# Changing a minibinder against a Caulobacter DUF1871 protein

Target, a DUF1871 family protein from Caulobacter: MNVDRKAALRRIDEIRRVLLADWDPLSVGSNPKLSDEYDFCLGKVLKAIDTGEAGRVVDLLVEMEDYLGVGPTNRESLAPVARRLLELPRT

Starting binder: MDDELIFIFEVLRDILKDQYGELARDINDGKGDDDDDDDDRKIKIKKLRKYLEQFEELEEEFKDD

Every structure here is a computed model, and every binding outcome is a prediction rather than a measurement.

## F9→L and K50→R

What is your best estimate: do F9→L and K50→R strengthen, weaken or preserve binding? They strengthen it, by this prediction, and this design becomes the baseline.

In the binder's first helix, L9 keeps phenylalanine's contacts with target G43, L46 and K47. In the second helix, R50 still lies against target F40 and Y67, but also reaches L68 and forms a salt bridge with E37. Arginine's reach may help, though neither change is tested alone.

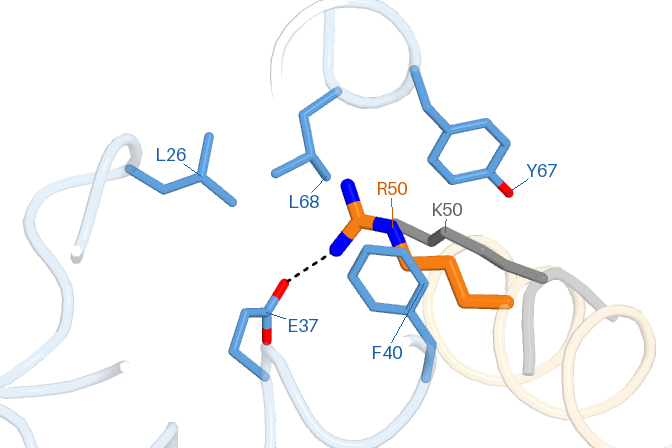
K50→R near target E37, F40, Y67 and L68, with the old side chain gray, the new one orange and target residues blue. Each close-up shows one of several predicted models, with close polar atoms joined by dashes; some don't hold up in repeat predictions, and the text doesn't count them.

## I8→L and L16→Y

Would you keep I8→L and L16→Y, or cut them? Cut them; predicted binding worsens.

In the baseline's first helix, I8 nestles against target A8, R11, I12 and L46, while L16 touches target D39. The new design cannot be placed reliably on the target, so contacts cannot tell us which change hurts.

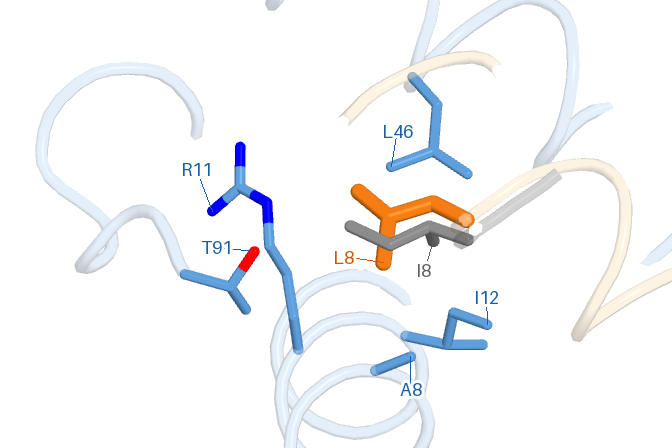
I8→L with target A8, R11, I12 and L46.

## L5→I and I15→V

Are L5→I and I15→V likely to strengthen binding? No, they are predicted to be about neutral, and the baseline stays.

I5 meets target L46 and D50 just as leucine does. Further along the first helix, I15 touches target L9 and I12, whereas the shorter valine only grazes L9. That contact may be dispensable.

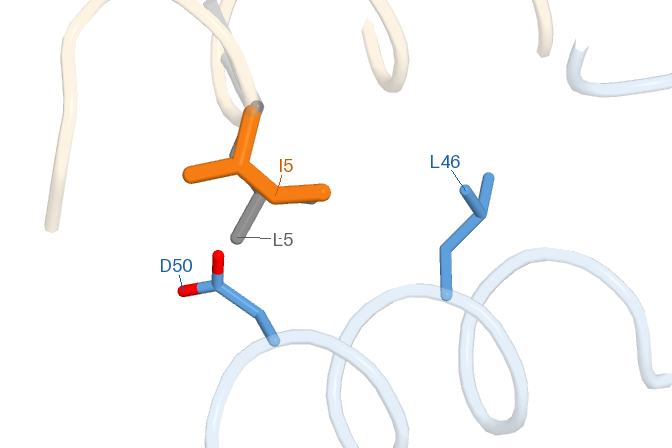
L5→I beside target L46 and D50.

## Q54→L and E57→K

Would you expect Q54→L and E57→K to raise, lower or preserve affinity? They lower it, by this estimate, so both are dropped.

In the second helix, Q54 hydrogen-bonds to the target backbone from D39 to L42; leucine cannot, and keeps only a contact with F40. Binder E57 forms a salt bridge with target K44, which K57 hardly reaches. Putting a positive charge near that lysine is a plausible cost.

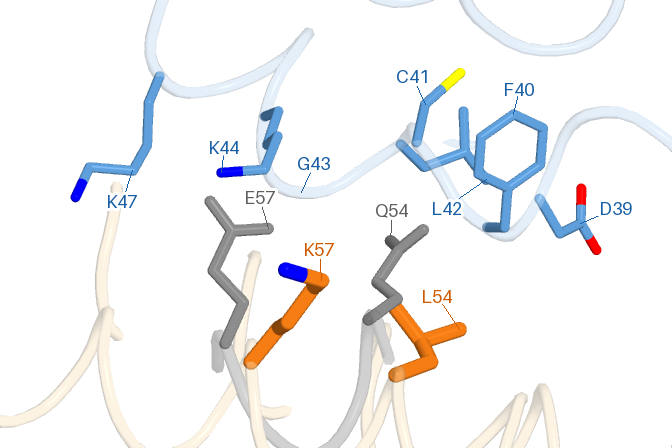
Q54→L and E57→K with target D39 through K44, and K47.

## I8→N and R50→V

What is your call on I8→N and R50→V? Cut; modelled binding gets worse.

Asparagine puts a polar group where I8 meets a largely nonpolar target patch. Valine has neither the charge nor the length R50 uses at target E37, F40, Y67 and L68. Either could matter, but the model finds no dependable binding position to examine.

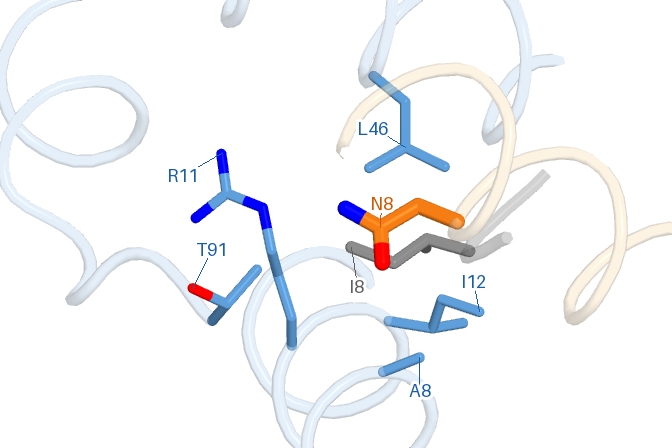
I8→N with target A8, R11, I12 and L46.

## I43→R and Q54→A

Are I43→R and Q54→A likely to tighten binding? Yes, the prediction says so, and both enter the baseline.

Binder I43, in the second helix, has no lasting target contact; arginine there forms a salt bridge with target E37. A54 gives up glutamine's backbone hydrogen bonds but still touches target F40. So those bonds appear expendable, at least alongside the new charge pair.

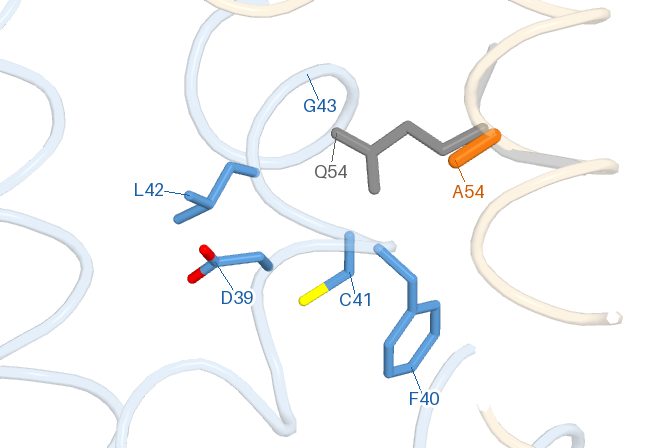
Q54→A beside target D39 through G43.

## I8→D and Y51→F

Do you estimate stronger, weaker or similar binding with I8→D and Y51→F? Similar, by this prediction, and neither is carried forward.

D8 loses isoleucine's contacts with target A8 and I12, keeps L46 and forms a salt bridge with R11, which may compensate. In the second helix, F51 lacks the hydroxyl of Y51 and loses its hydrogen bonds to target D36, resting against D39 and F40 instead.

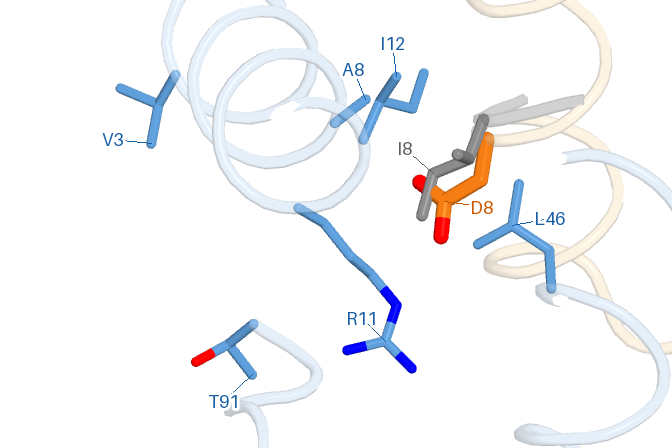
I8→D with target A8, R11, I12 and L46.

## M1→F, E61→D and F62→I

Keep, cut or indifferent on M1→F, E61→D and F62→I? Keep; computed binding improves, giving a new baseline.

At the binder's N-terminus, F1 touches target K47, where methionine has no consistent contact. Late in the second helix, D61 preserves the salt bridge to that lysine and also sits snugly against it. Position 62 makes no stable target contact either way. A closer fit around target K47 may explain the gain, but the credit belongs to the group.

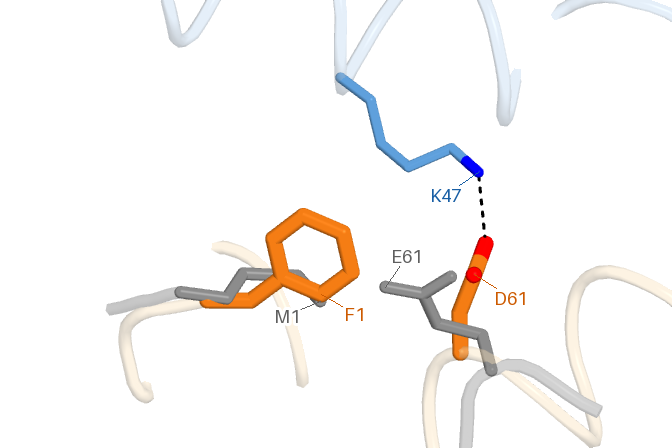
E61→D and M1→F around target K47.

## L16→I, K31→E and L52→V

Are L16→I, K31→E and L52→V likely to help binding? No, they are probably neutral in the model, and the baseline stands.

I16 touches target D39, as leucine does. Binder positions 31 and 52, one in each helix, stay out of regular contact with the target. Elsewhere, binder I15 loses target L9, and Y51 loses a hydrogen bond to target D36.

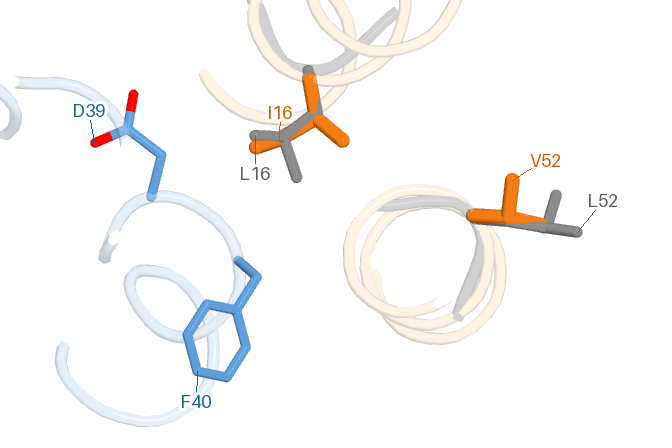
L16→I and L52→V with target D39 and F40.

## F1→W, R50→K and Y51→A

How would you estimate the effect of F1→W, R50→K and Y51→A? Predicted binding weakens sharply, and all are discarded.

W1 still touches target K47. But K50 loses arginine's contacts with target E37, F40 and L68, only brushing Y67. A51 touches target F40 and cannot hydrogen-bond to D36. Binder L16 and Q19 also lose their hold on target D39. Shrinking two neighbouring side chains may undermine this whole region.

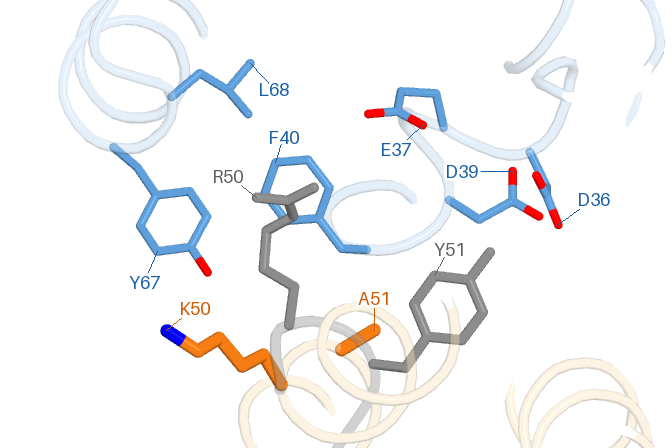
R50→K and Y51→A with target D36, E37, D39, F40, Y67 and L68.

## D61→Q

Would you keep D61→Q or cut it? Cut it; predicted binding falls.

Neutral glutamine loses aspartate's salt bridge and scarcely meets target K47. Because this change comes alone, it is good evidence that position 61 benefits from a negative charge facing that lysine.

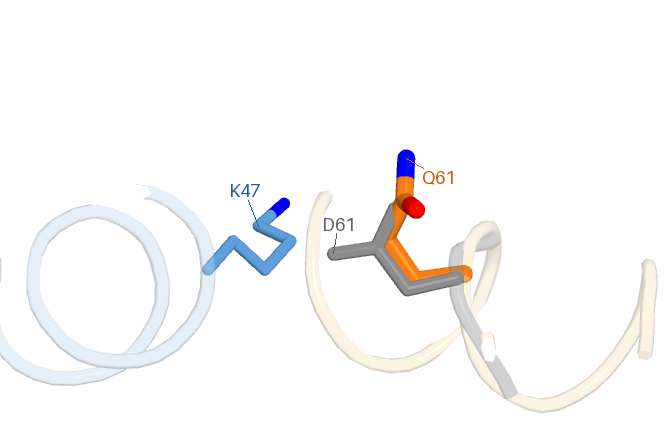
D61→Q beside target K47.

## I8→T, L16→K and E53→P

Is binding likely to improve with I8→T, L16→K and E53→P? No, it is predicted to weaken, so the baseline holds.

T8 retains target A8, I12 and L46, and K16 gains a salt bridge with target D39. P53, however, loses glutamate's hydrogen bond to target Y67. Proline also lacks the backbone NH a helix uses, so it may disturb the second helix.

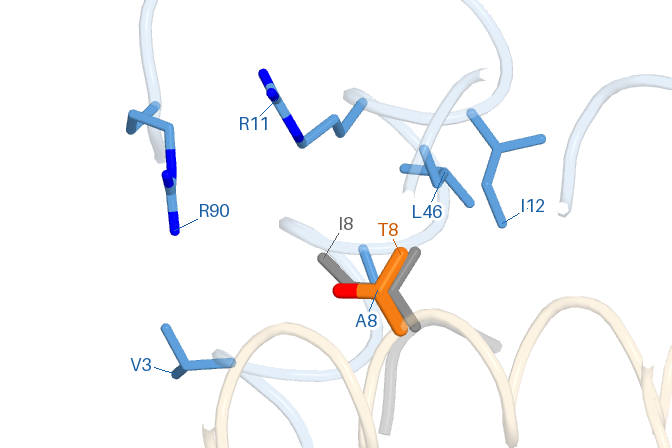
I8→T with target A8, R11, I12 and L46.

## V11→L and D61→P

Do V11→L and D61→P strengthen, weaken or preserve binding? They weaken it, by this estimate, and are set aside.

In the first helix, the larger L11 keeps valine's contacts with target A8, L9 and I12 and adds R5, though binder I15 loses L9 and I12. P61 abandons target K47. As with glutamine, the missing salt bridge is a likely cost.

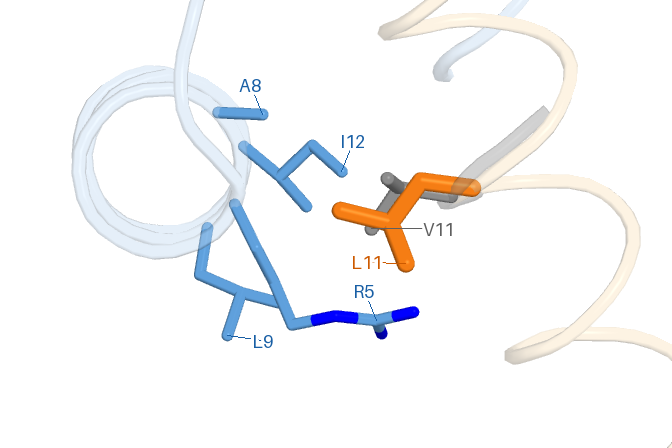
V11→L with target R5, A8, L9 and I12.

## L16→I

What is your call on L16→I by itself? Keep; predicted binding improves, and I16 joins the baseline.

Both side chains touch target D39, so the contacts do not explain the gain. The same change is neutral alongside K31→E and L52→V, suggesting that those companions offset it.

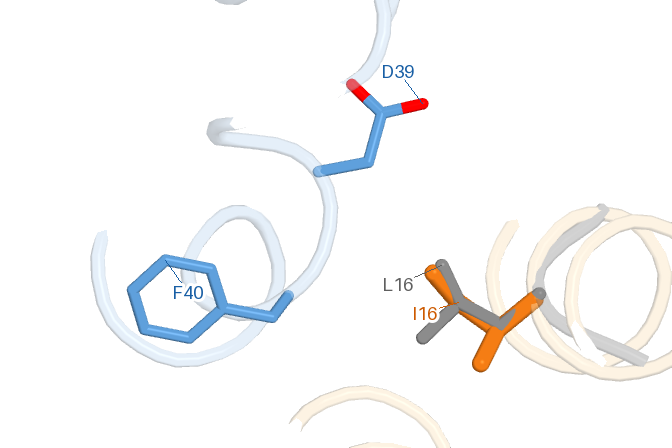
L16→I beside target D39 and F40.

## R43→E and E57→M

Are R43→E and E57→M likely to strengthen binding? No, the model expects weaker binding, and both are left behind.

Reversing the charge at binder position 43 removes its salt bridge with target E37. M57 lies along target G43, K44 and K47 but cannot replace glutamate's salt bridges to those lysines. Nonpolar contact apparently fails to make up for the lost charge pairs.

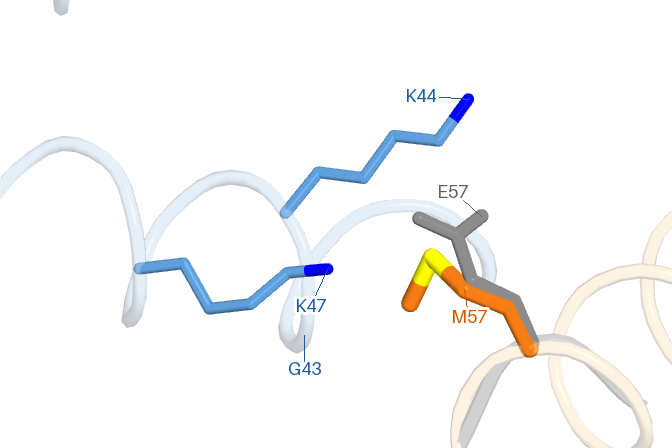
E57→M with target G43, K44 and K47.

## K47→R

What would you estimate for the binder change K47→R? Predicted binding weakens, so lysine stays.

From the second helix, both side chains form salt bridges with target D36 and E37. Arginine loses lysine's close fit against them, however, and binder Y51 loses a hydrogen bond to D36. Shape seems to matter here as well as charge.

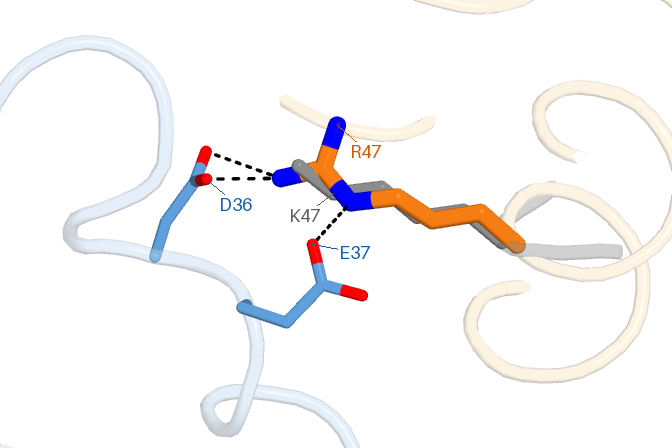
Binder K47→R beside target D36 and E37.

## Q19→K and D65→N

Keep, cut or indifferent on Q19→K and D65→N? Keep both; computed binding improves.

In the first helix, Q19 hydrogen-bonds to target D39, whereas K19 forms salt bridges with both D36 and D39. The binder's terminal residue 65 has no persistent target contact before or after. Lysine's match to the acidic patch is the likelier cause, although it is not isolated.

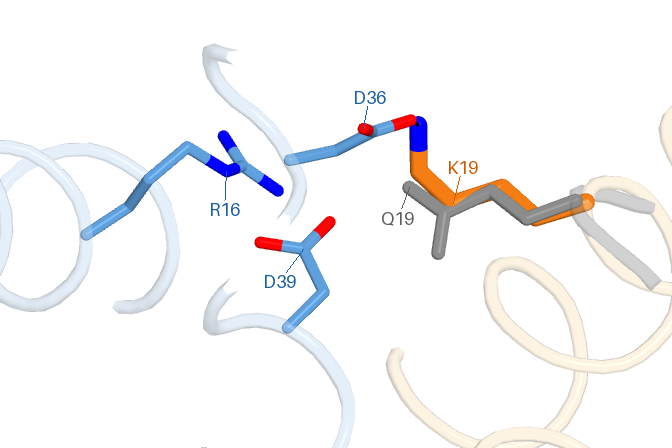
Q19→K with target R16, D36 and D39.

## What the target wants from a binder

That last design is the best overall, and is predicted to bind far better than the start. It carries M1→F, F9→L, L16→I, Q19→K, I43→R, K50→R, Q54→A, E61→D, F62→I and D65→N.

Final binder: FDDELIFILEVLRDIIKDKYGELARDINDGKGDDDDDDDDRKRKIKKLRRYLEAFEELEEDIKDN

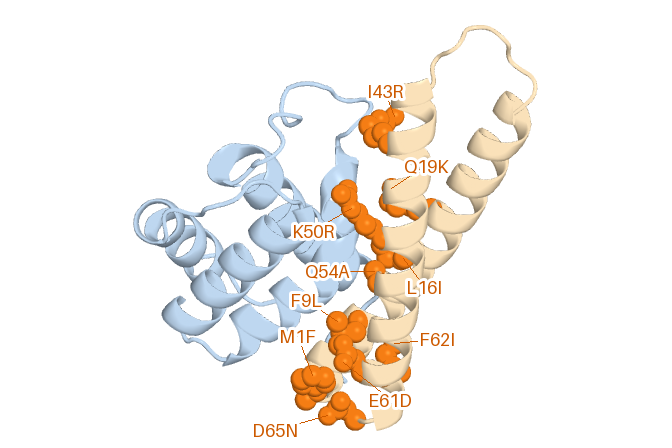
The final complex, with the target pale blue, the binder pale orange and side chains that differ from the start as orange spheres.

The predictions favor a mostly nonpolar first-helix face, with binder L5, F7, I8, L9, V11 and L12 covering the target around A8, I12 and L46. Position 8 can also take aspartate paired with target R11, at least alongside F51. At position 16, isoleucine is preferred to leucine.

They also favor matched charges. Binder K19, R43 and K47 meet the acidic patch of target D36, E37 and D39, while binder E57 and D61 meet target K44 and K47. Around target D36, F40 and Y67, the favored designs have a long arginine at binder position 50, an aromatic ring at 51, a hydrogen-bonding glutamate at 53 and a small alanine at 54.

The clearest changes to avoid, each tested alone, are D61→Q and binder K47→R. Combined changes also argue against removing or reversing the charges at 43 and 57, shrinking 50 and 51 together, and putting proline in the second helix.